Engineer: The surface this binder covers on sporulation protein YqfC combines a phenylalanine-bearing stretch near the N-terminus with a largely hydrophobic patch of strands and loops. The design is a 70-residue minibinder.

Target: MPRVQNIKKQFARFMDLPSEAVMNTAEVRVVGHMEVTITNHRGLVEYTTTVVRVNSPQGTIVVSGKGLFIEYLSHDELKLGGKIAGIDLQ

Starting binder: GPANKEPQVFELLNGSLLLMFGGRQALLAPDSDEPELIYSEAPEVSEEEFEAALAEFLAEAREYRAAKAQ

In silico complex, binder last:
């Protein structure tokens, strides 16, 4: 399966230069109690089904809830699903 | 976009390693060899295809962590 061979390449990229050319302001968007989108983040710190901790240029963003899962993750965008109980800006 | 077409691997700042593939996920804590499987409501890859990706992910994760420890 050619898609499995890509995994080794992705581990190799962890040794590349860090990306610091991104925007200077994070944005947090909440849809009901079910979805949170964070743009311009600075990396995922911790991921569990009850707590997701994310760095931003302005500080740490902590999303709390139940059944939290990542719907989408890239170098600058994170989308979380689940039952959102709170968002703390630290 | 729909990142589920290819396996994706991420390193979290706490040292965890995350595999995402077709709506299925595996999270490997920094001090563990046992992945936590995180289920999706609508997986887009077969269990067999995910298990192949998971096996490669675990093998590469072990080598990656060994290399970083040097």
């Amino acid at each position: 399966m050619p898609r499995v061979q890509n995994i080794k390449k992705q581990f190799a990229r962890f040794m590349d230069l860090p990306s610091e050319a991104v925007m200077n302001t994070a944005e947090v968007r909440v849809v009901g109690h079910m979805e949170v989108t964070i743009t311009n983040h600075r990396g995922l710190v911790e991921y569990t089904t009850t707590v997701v901790r994310v760095n931003s240029p302005q500080g740490t963003i902590v999303v709390s809830g139940k059944g939290l899962f990542i719907e989408y993750l890239s170098h600058d965008e994170l989308k979380l699903g689940g039952k959102i109980a709170g968002i703390d800006l630290q | 976009g729909p990142a589920n077409k290819e396996p994706q691997v991420f390193e979290l700042l706490n040292g965890s390693l995350l595999l995402m593939f077709g709506g299925r996920q595996a999270l490997l804590a920094p001090d563990s060899d046992e992945p936590e499987l995180i289920y999706s409501e609508a997986p887009e890859v077969s269990e067999e295809e995910f298990e192949a990706a998971l096996a490669e992910f675990l093998a590469e994760a072990r080598e990656y962590r060994a290399a970083k420890a040097q």

Analyst: The structures and outcomes we discuss are all computed predictions about the interface, not measurements.

Engineer: Binder F57, in the helix, rests against target F11. True or false: with F57->S, predicted binding falls below that of the starting design, our incumbent.

Analyst: False; it is predicted to bind about as well, and the incumbent stays. Serine loses the contact and the pose shifts, so that ring appears dispensable.

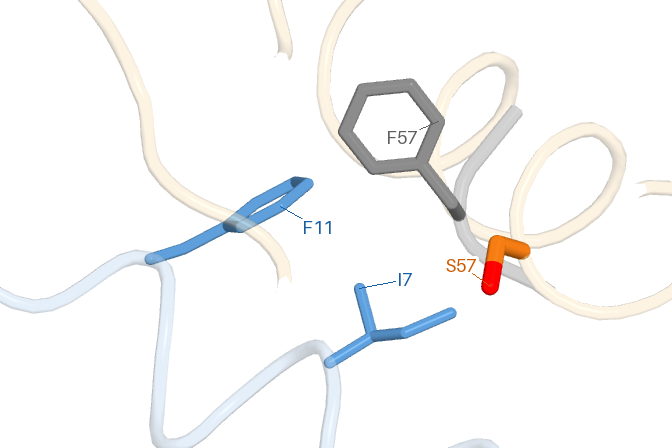
F57->S near target I7 and F11, with the old side chain gray, the new one orange and target residues blue. Here and below, any dashes link polar atoms that lie close in one sampled model; the description keeps to bonds found in a majority of the models.

Engineer: Binder strand residues F10 and L17 touch target L73 and F11 respectively, while helix residue E60 meets target F11 and forms a salt bridge with K8. Does F10->V + L17->V + E60->L undermine the incumbent?

Analyst: Yes, predicted binding weakens. V10 keeps target L73, but V17 loses F11, and L60 gains I7 while giving up the salt bridge. Binder N14 also loses a hydrogen bond to target V45. Any of these losses could contribute.

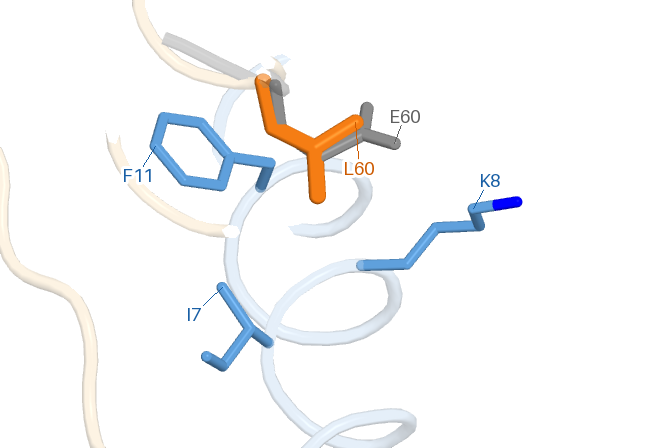
E60->L with target I7, K8 and F11.

Engineer: Binder strand residue L12 lies along target L44 through Y47, loop residue N14 hydrogen-bonds to target V45, and helix residue Y64 touches target F11 and F14. Determine whether binding rises after L12->R + N14->D + Y64->L.

Analyst: No, it is predicted to fall sharply. The mutant cannot be placed reliably. New charges against a largely nonpolar patch are a plausible cause, though no mutation is isolated.

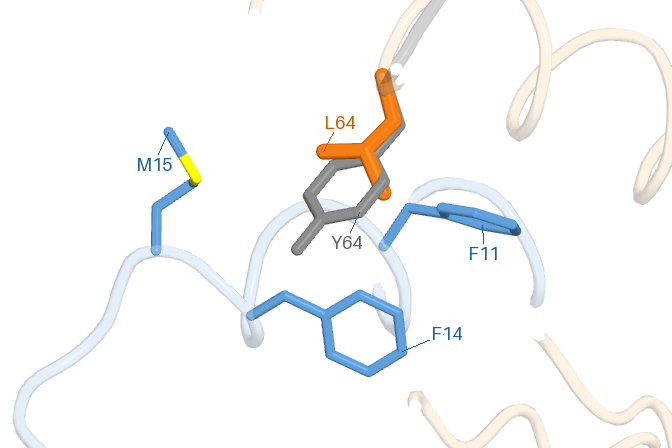
Y64->L laid onto the earlier pose, with target F11, F14 and M15.

Engineer: V9, in the binder's first strand, contacts target I7, Q10, F11 and F14. Can V9->A be regarded as beneficial?

Analyst: Yes, it is beneficial in the prediction, and this mutant becomes the incumbent. Alanine keeps only target F11. Binder Q25 and I38 gain target F69, and target F14 trades binder E11 and Y64 for F10. The benefit may come from that resettling of neighbours.

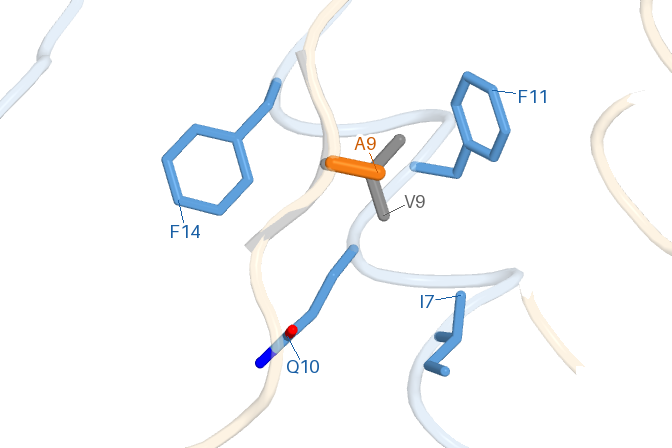
V9->A with target I7, Q10, F11 and F14.

Engineer: Binder loop residue E44 has no lasting contact with the target. True or false: with E44->P, the binder no longer matches the incumbent.

Analyst: True, it is expected to bind less well. Proline makes no steady contact either, so the contacts leave this unexplained.

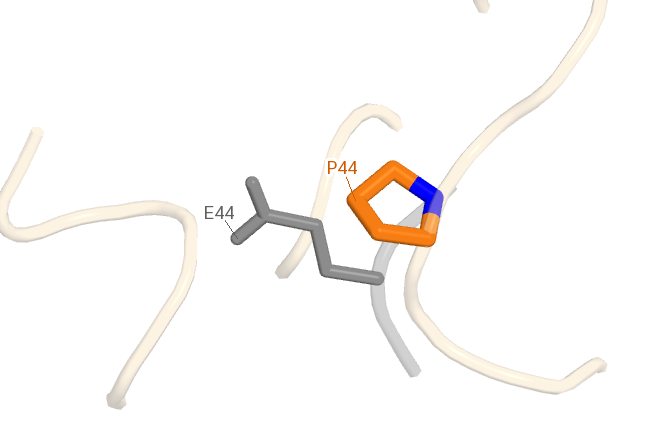
E44->P, with no target residue close enough to draw.

Engineer: Binder strand residue I38 touches target Y47 and F69; E41 in a loop and E63 in the helix have no steady partners. Does I38->V + E41->F + E63->Y undermine what the incumbent does well?

Analyst: Yes, severely, according to the prediction. No dependable pose emerges. Shortening a contact residue or replacing acids with aromatic rings might be responsible, but the effects cannot be separated.

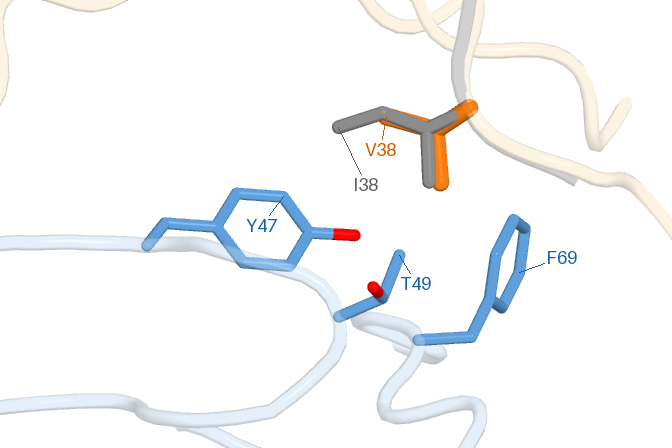
I38->V laid onto the earlier pose, with target Y47, T49 and F69.

Engineer: Binder loop residue S40 touches target F69, while helix residues E51 and E63 make no regular contact. Does binding rise after S40->V + E51->R + E63->A?

Analyst: No, modelled binding drops steeply. The placement is too uncertain for contacts to tell us why.

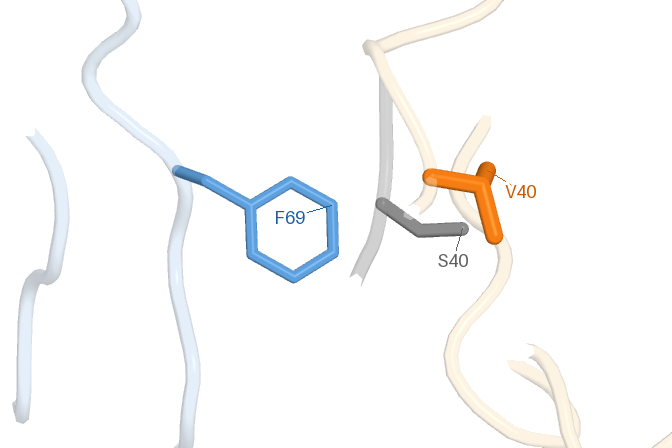
S40->V laid onto the earlier pose, with target F69.

Engineer: Binder Y64, in the helix, now leans only on target F11. Is Y64->W beneficial for engaging the target?

Analyst: No, it is predicted to be inconsequential, so tyrosine stays. Tryptophan also meets target F11, suggesting that either aromatic ring serves.

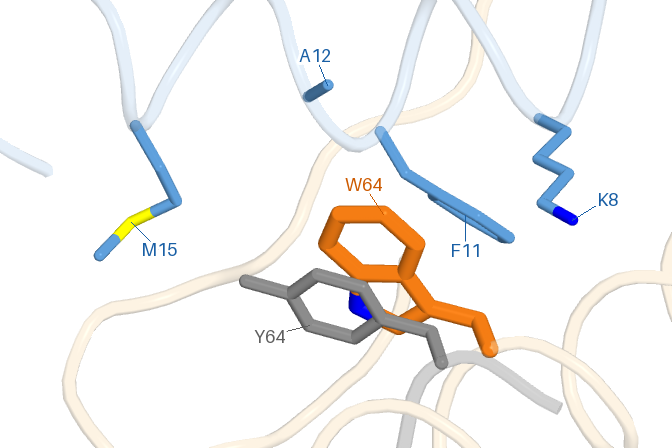
Y64->W with target K8, F11, A12 and M15.

Engineer: Binder E11, in the first strand, currently has no stable target contact. True or false: E11->R binds less well than the incumbent.

Analyst: True, its computed binding is weaker. Arginine touches target F14, forms a salt bridge with D16 and makes a backbone hydrogen bond with M15. However, the pose shifts, and binder P7, F10 and L17 lose target I7, F14 and F11 respectively. Those hydrophobic losses may outweigh the gains.

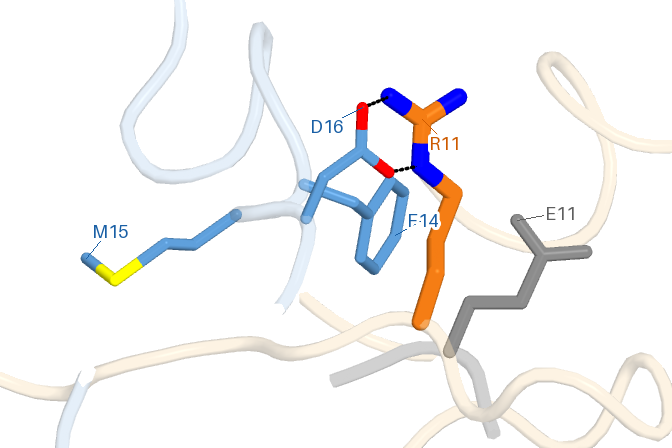
E11->R with target F14, M15 and D16.

Engineer: Binder loop residue L13 covers target G43 through V45, pairing backbones with L44. Binder strand residue Q25 touches target F69 and hydrogen-bonds to Y47 and the I70 backbone. Binder S40 also meets F69. Does L13->M + Q25->H + S40->N undermine that?

Analyst: No, it builds on it with a large predicted gain, and becomes the incumbent. M13 and N40 keep their predecessors' contacts. H25 retains target Y47 and F69, and lies against I70 instead of bonding to its backbone. Binder I38 gains target T49, while binder N14 loses backbone pairing with target V45. Flexible methionine and a ring that can hydrogen-bond may fit better, but the credit belongs to the set.

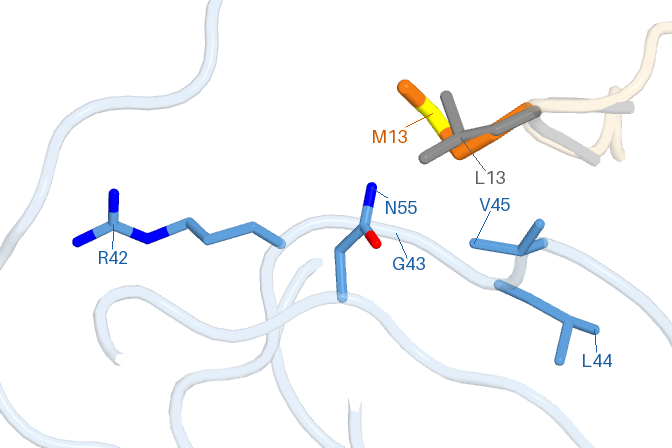
L13->M with target R42, G43, L44, V45 and N55.

Engineer: Binder A9 touches target F11. Determine whether binding rises after A9->I.

Analyst: No, predicted binding stays flat, and alanine remains. Isoleucine adds target I7, so there seems to be room for a larger side chain but little reward.

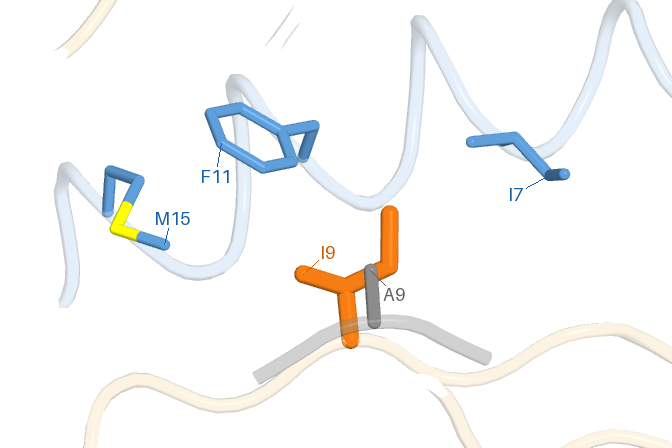
A9->I with target I7, F11 and M15.

Engineer: L27, in the binder's third strand, only grazes target Y47. Can L27->E be considered beneficial?

Analyst: No, it is predicted to be detrimental. Glutamate still just brushes Y47, and hydrogen bonds even appear elsewhere, so the contacts do not explain the decline. A charge beside this nonpolar patch may be costly.

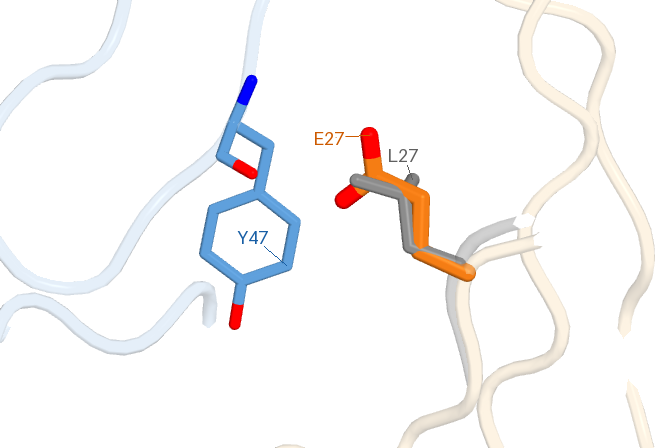
L27->E with target Y47.

Engineer: Binder F10, in the first strand, contacts target F14 and L73. Does F10->W undermine the incumbent?

Analyst: No, it improves predicted binding and is carried forward. Tryptophan keeps both partners and adds target A12, S74 and H75. Its broader ring probably bridges the N-terminal stretch and the region around L73 more fully.

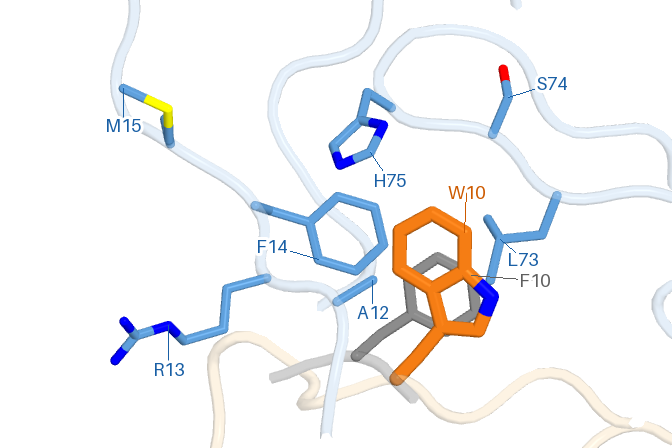
F10->W with target A12 through M15 and L73 through H75.

Engineer: In this incumbent, binder E11 pairs backbones with target A12 and lies against R13. True or false: with E11->M, the binder no longer holds on as well.

Analyst: True, it is predicted to bind far less well. Methionine merely skims target F11 and F14. Binder positions 9 and 11 lose their backbone bonds to target A12, and W10 loses A12 too. Glutamate may help align this stretch, perhaps through attraction to target R13.

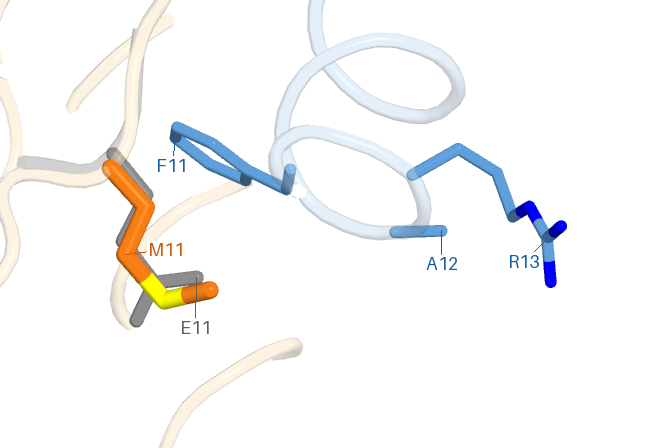
E11->M with target F11, A12 and R13.

Engineer: Binder A9 touches target F11 and pairs backbones with A12. Does A9->T undermine that arrangement?

Analyst: No, it keeps pace in the prediction, without displacing the incumbent. Threonine preserves both interactions and adds a hydrogen bond to the target Q10 backbone, which apparently brings little.

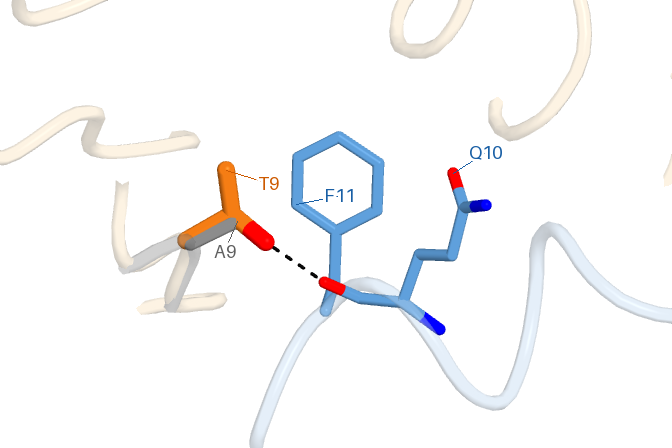
A9->T with target Q10 and F11.

Engineer: Binder Q8, in the first strand, makes only glancing contact with target L73. Does binding rise after Q8->L?

Analyst: No, computed binding stays level, and glutamine is kept. Leucine finds no steady partner, suggesting a peripheral position.

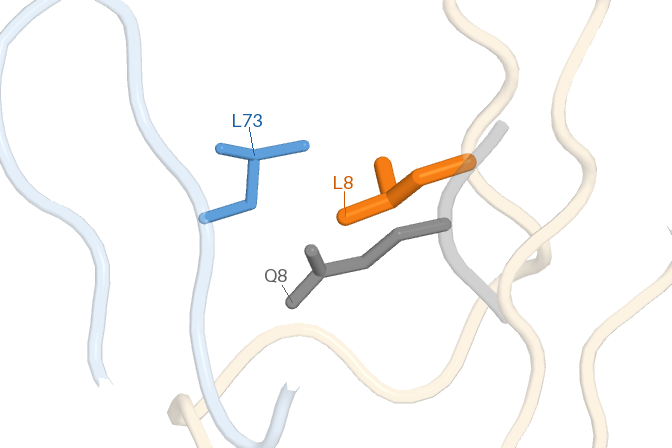
Q8->L with target L73.

Engineer: Which design comes out best overall?

Analyst: The one carrying V9->A + F10->W + L13->M + Q25->H + S40->N. It is predicted to bind far better than the start, with a confidently modelled interface.

Its sequence is: GPANKEPQAWELMNGSLLLMFGGRHALLAPDSDEPELIYNEAPEVSEEEFEAALAEFLAEAREYRAAKAQ

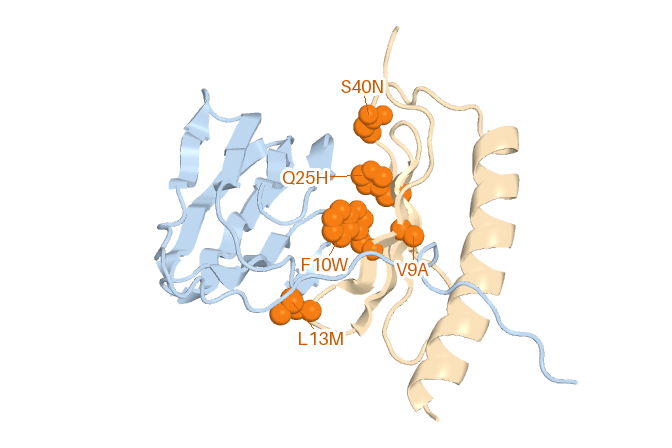
The final complex, with the target pale blue, the binder pale orange and side chains that differ from the start as orange spheres.

Engineer: What does this target want from a binder?

Analyst: The predictions favor a first strand that pairs with target A12 through binder positions 9 and 11, with tryptophan at 10 spanning target F14 and L73, and glutamate at 11 beside target R13. Position 9 accepts alanine, isoleucine or threonine, although alanine beats valine in the starting design.

They also favor nonpolar side chains at binder 12 and 13 along target G43 through E46, with N14 hydrogen-bonding to target V45. Binder H25, I38 and N40 gather around target F69, with H25 also bonding to Y47; M13, H25 and N40 are supported only as a group. Binder L17 and the helix cover target F11, tolerating serine at 57 or tryptophan at 64.

The predictions argue against arginine or methionine at binder 11, glutamate at 27 and proline at 44, and less directly against charges at 12 and 14. They also caution against adding a contact, even a salt bridge, at the expense of existing hydrophobic packing.